The target is a Mycobacterium RNA polymerase sigma factor 70 region 4 type 2 domain-containing protein.

Target sequence: MKAQGIEALGALFDRAAVSEALDRLEQSHREVFVRAYCLRWTTRRIAADLNITEPVVKCRLHHALHALRRDLDYLLPHRR

Starting nanobody, numbered sequentially: EVQLVESGGGLVQAGGSLRLSCVASGIDFDSEQMAWYRQPPGNERDWVATIVFSTTVYADSVKGRFTVSRDNAKNTLYLQMNSLEPEDTATYYCWDDKYDIWGQGTLVTVSS

All structures and binding changes here are computed predictions, not measurements.

In the presence of S54Y/T55S/W95F/K98E, predicted binding is far weaker than for the starting nanobody. Originally, S54 and T55 in CDR2 hydrogen-bond to target S19, and T55 also reaches target L22 and D23. A bulky tyrosine may disrupt that network, but the mutant has no reliable pose to check.

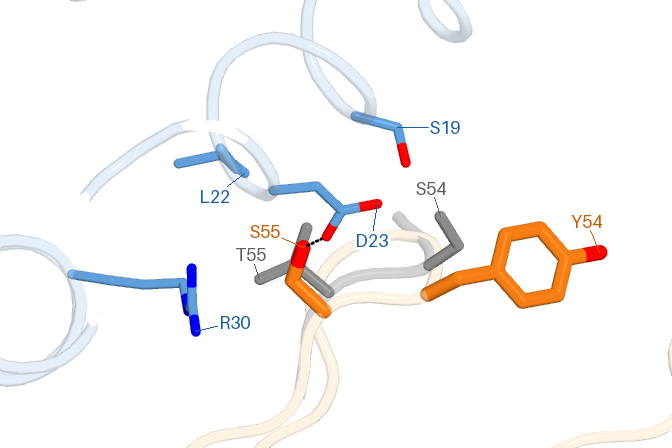
T55S and S54Y near target S19, L22 and D23, with old side chains gray, new ones orange and target residues blue. Dashes in these pictures mark polar contacts in a single prediction; the description keeps to bonds found in a majority of the models.

Once V52L/F53L/V57R/K98L is in the sequence, affinity is expected to be much lower. The incumbent's V52, F53 and V57 cover a largely nonpolar target surface that includes I6, V18, V34 and C38. Reshaping all three plausibly spoils the fit, though the new arrangement is uncertain.

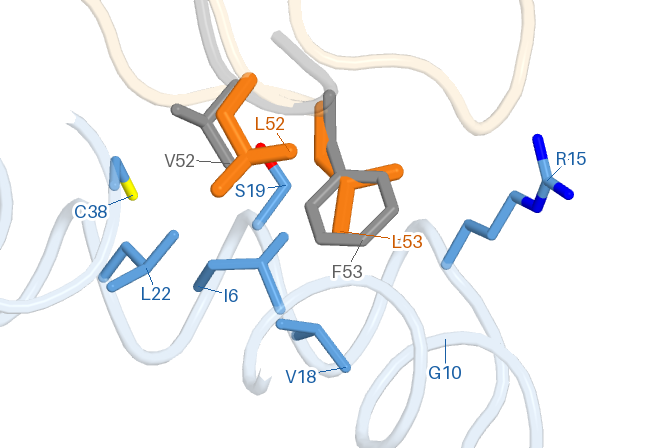
F53L and V52L overlaid on the incumbent's pose, near target I6, V18 and C38.

For V52L/V57L, the modelled consequence is a large loss of binding. No dependable complex emerges, although both side chains remain hydrophobic. Leucine is longer than valine, so one or both may crowd the target helix carrying V34 and C38.

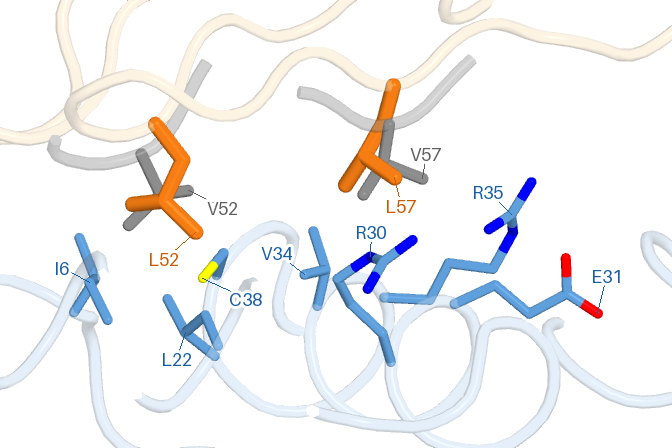
V52L and V57L beside target I6, V34 and C38.

The D30L/S54I change is predicted to hurt binding badly. In the incumbent, the backbone of CDR1 residue D30 bonds to target R15, and S54 bonds to target S19. Isoleucine has no hydroxyl to offer, which may matter, but the mutant cannot be placed with confidence.

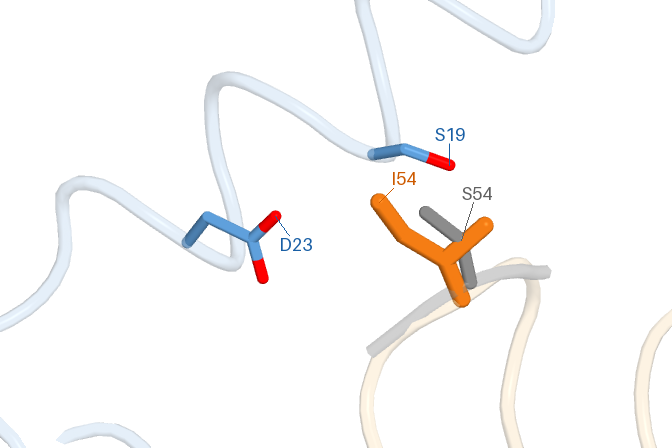
S54I beside target S19 and D23.

The computed effect of F53L/V57E/D97S/K98N is strongly detrimental. E57 gains salt bridges to target R30 and R35, and N98 bonds to target E7. However, the pose shifts: L53 lacks the ring's contacts with target I6 and G10, and Q33 and T55 lose hydrogen bonds to target C38 and S19, respectively. The new charge pairs apparently cannot compensate.

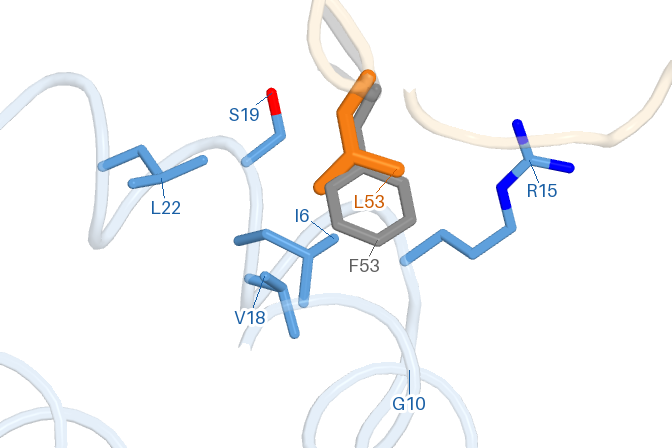
F53L among target I6, G10, R15 and V18.

With Q33Y/V52L/A59Q/K98Y present, modelled binding is greatly diminished. Q33 and V52 both lie against target C38 in the incumbent, so enlarging them together could overfill that spot. Without a trustworthy pose, this remains a guess.

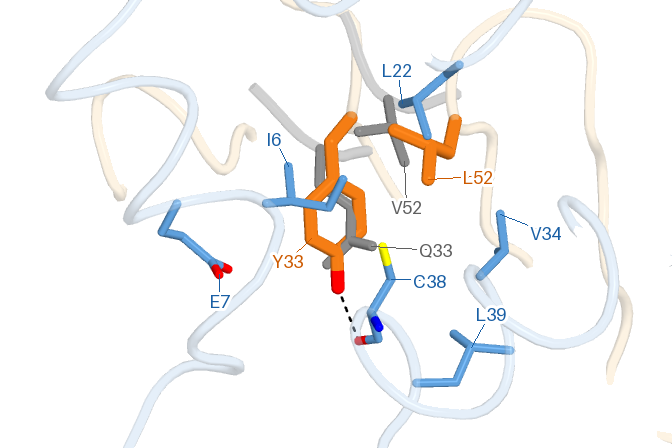
V52L and Q33Y around target I6 and C38.

Once D30V/S54D/V57A/A59P is introduced, predicted affinity is lower. D54 trades hydrogen bonds to target S19 for a salt bridge to target R15, while V30 loses its hold on that arginine. T55 also lets go of target S19, again suggesting that a new salt bridge is a poor substitute for this network.

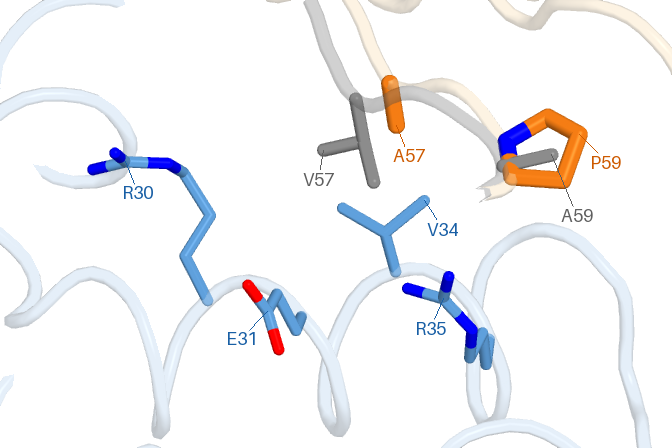
V57A and A59P near target V34 and R35.

For complex formation, V52L/D97R means a large predicted loss. In CDR3, D97 pairs with target R40 but sits near target E7; arginine reverses the attraction and repulsion. L52 moves off target C38 toward L22, and the binder's Q33 and Y58 lose hydrogen bonds. Every mutant containing V52L has fared badly, though none tests it alone.

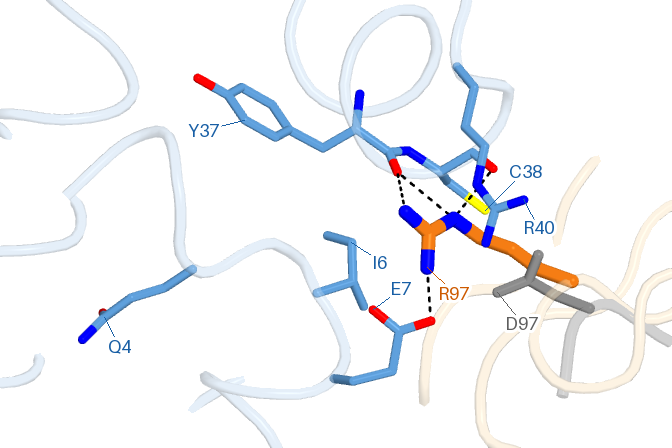
D97R with target E7, Y37, C38 and R40.

The T50P/V52A/V57I/Y58F change sharply weakens computed binding, leaving no convincing pose. Proline may distort the strand at the start of CDR2, and alanine offers less surface than V52 does to target I6 and C38.

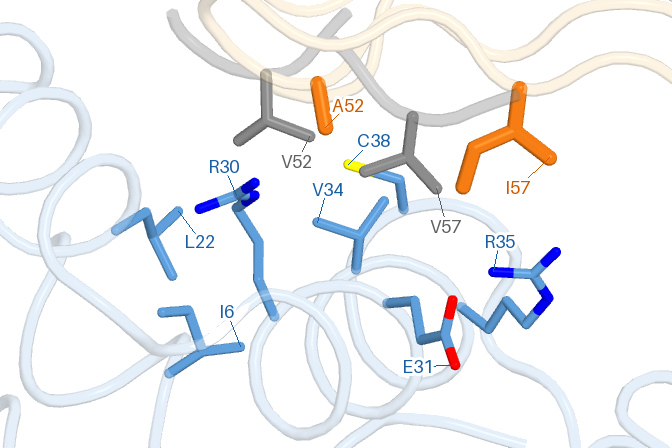
V57I and V52A near target I6, V34 and C38.

The predicted effect of E32D/D100V is favorable, and this mutant becomes the incumbent. D32 keeps the salt bridge to target R15 with a shorter side chain, while position 100 makes no consistent contact before or after. These contacts do not explain the gain.

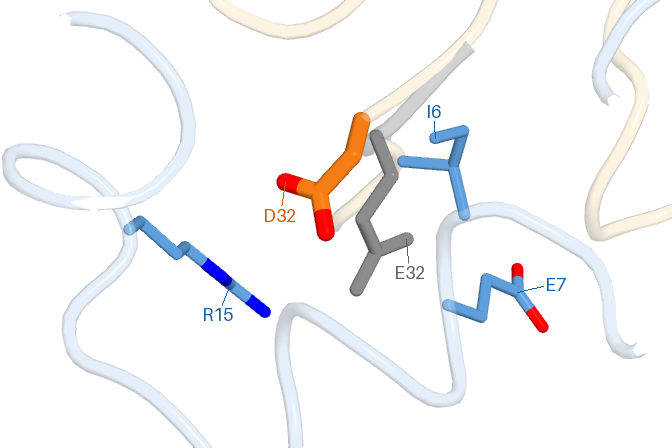
E32D beside target I6, E7 and R15.

In the presence of D30N/F53Y/S54T/K98L, predicted binding falls far below the new incumbent's. N30 cannot keep the salt bridge that D30 now makes to target R15, and Y53 brings a hydroxyl toward nonpolar target I6, V18 and L22. Either could be costly, but the mutant's placement is unresolved.

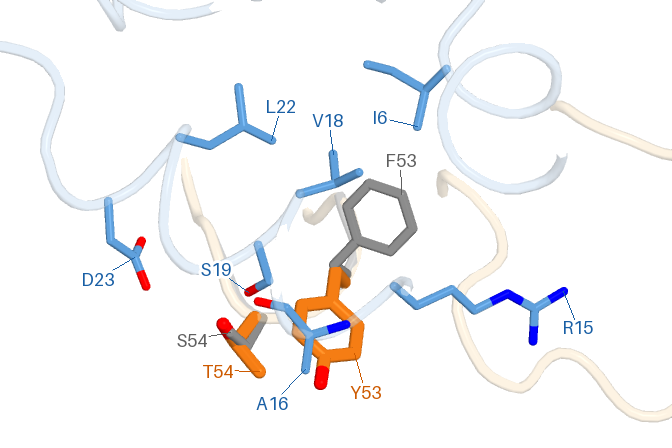
F53Y and S54T overlaid on the incumbent's pose, near target V18, S19 and L22.

Once D32F/Q33N/T50I/V100D is in place, affinity is expected to be higher, and all four mutations carry forward. F32 gives up a salt bridge to lie against target I6, G10, R15 and V18. I50 contacts target V34, C38 and L39, a patch that threonine only grazed, and N33 keeps the bond to the target's C38 backbone. Added hydrophobic burial is a likely reason, although no single mutation can take the credit.

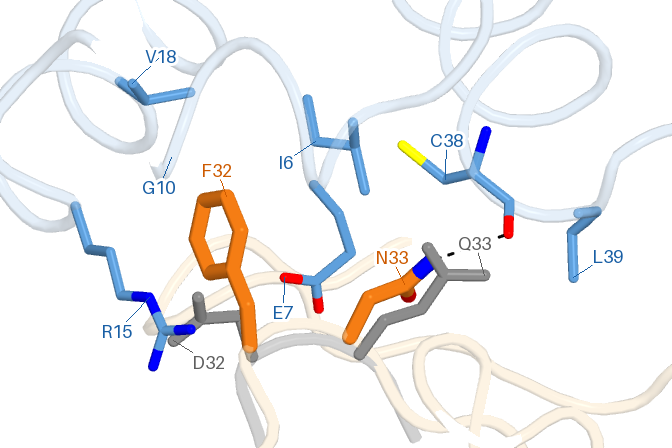
D32F and Q33N among target I6, G10, R15 and C38.

For F32H/N33Y/F53W/D100V, the computed result is a steep loss of binding. H32 holds none of the phenylalanine's contacts. The larger Y33 and W53 still reach the target, but V52 leaves target L22 and T55 loses hydrogen bonds to target S19, perhaps because the added bulk displaces CDR2.

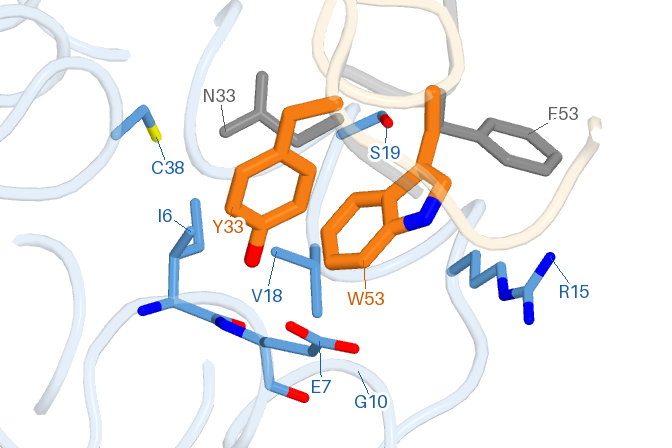
F53W and N33Y near target I6, R15, V18 and C38.

The F32Y/N33Q/F53G/T55I change is modelled to hurt binding severely. Y32 finds hydrogen bonds to target R15 and S19, but G53 surrenders nearly all the ring's packing. I55 still touches target S19, L22 and D23 without threonine's hydrogen bonds. Those CDR2 losses probably outweigh the additions.

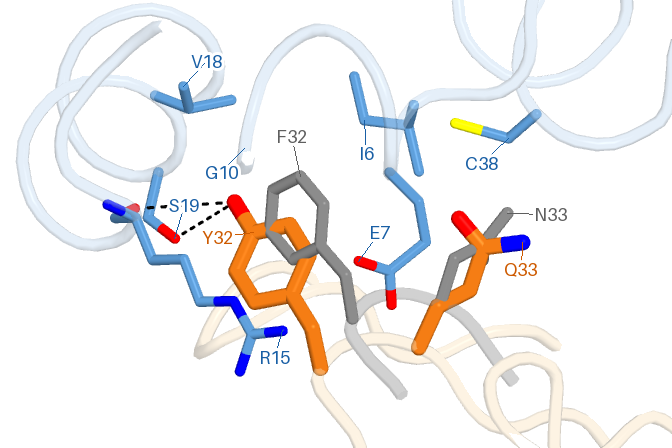
F32Y and N33Q beside target I6, R15, S19 and C38.

The effect of F53I/Y58E/D97G/K98R on predicted binding is favorable, making this the incumbent. I53 rests against target R15, V18 and S19, R98 retains contact with target E7, and E58 has no stable partner. G97 gives up the salt bridge to target R40 but keeps the backbone hydrogen bond and removes a negative charge near target E7. That relief may help, though it is not isolated here.

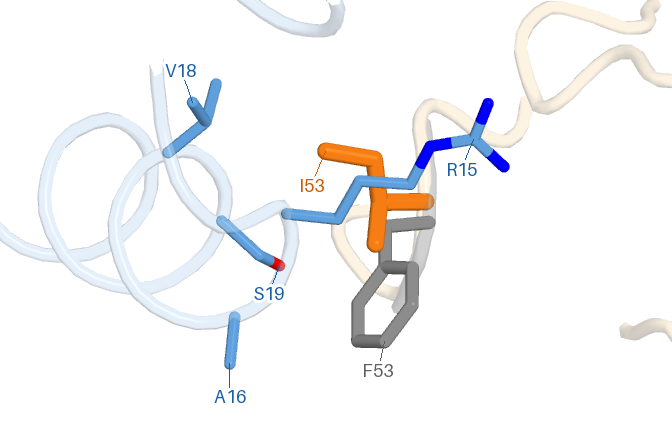
F53I against target R15, A16, V18 and S19.

With D30E/T55A/V57T/Y99R present, computed binding is much weaker, so the incumbent stays. E30 loses the salt bridge to target R15, A55 loses the hydrogen bonds to target S19 and D23, and T57 only brushes target V34. R99 makes no lasting contact, so the other three are likelier causes.

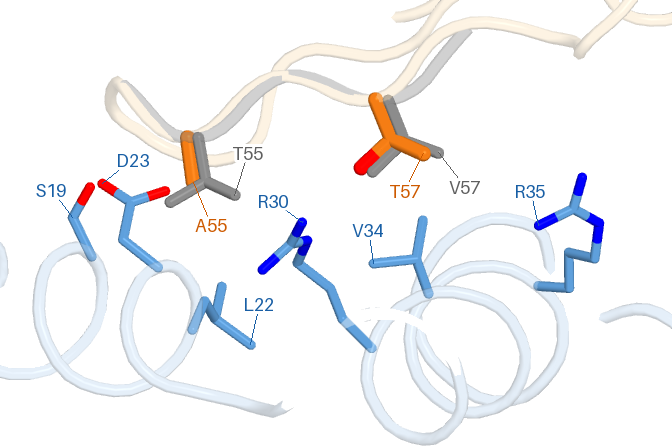
T55A and V57T near target S19, D23 and V34.

The best design overall carries E32F/Q33N/T50I/F53I/Y58E/D97G/K98R relative to the start. It has a confidently modelled interface and is predicted to bind far better.

Final sequence: EVQLVESGGGLVQAGGSLRLSCVASGIDFDSFNMAWYRQPPGNERDWVAIIVISTTVEADSVKGRFTVSRDNAKNTLYLQMNSLEPEDTATYYCWDGRYDIWGQGTLVTVSS

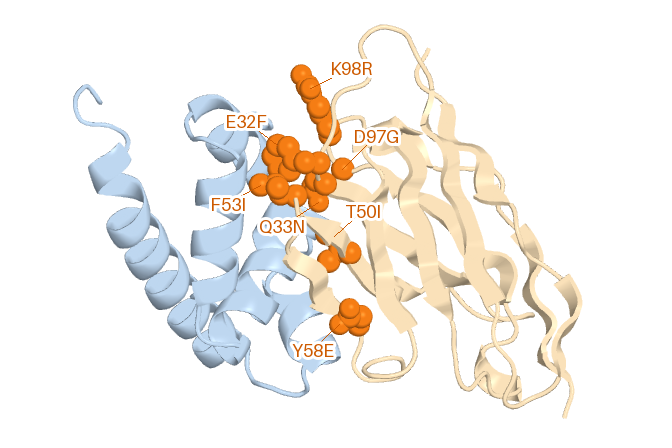
The final complex, with the target pale blue, the binder pale orange and side chains that differ from the start as orange spheres.

For this target, the predictions favor hydrophobic coverage of its helices alongside a few well-placed polar groups. The coverage comes from F32 over target I6 and G10, I53 against target V18, and I50, V52 and V57 across target L22, V34, C38 and L39. The binder's Y37, W47 and W95 also gather around target L39.

On the polar side, they favor D30 paired with target R15, small hydroxyl residues at 54 and 55 for target S19 and D23, an amide at 33 for the target's C38 backbone, and a backbone bond from G97 to target R40. They argue against resizing V52, putting tyrosine at 33, making 57 polar, or trading the hydrogen bonds to target S19 for salt bridges. Each of these preferences is inferred from mutations made in groups.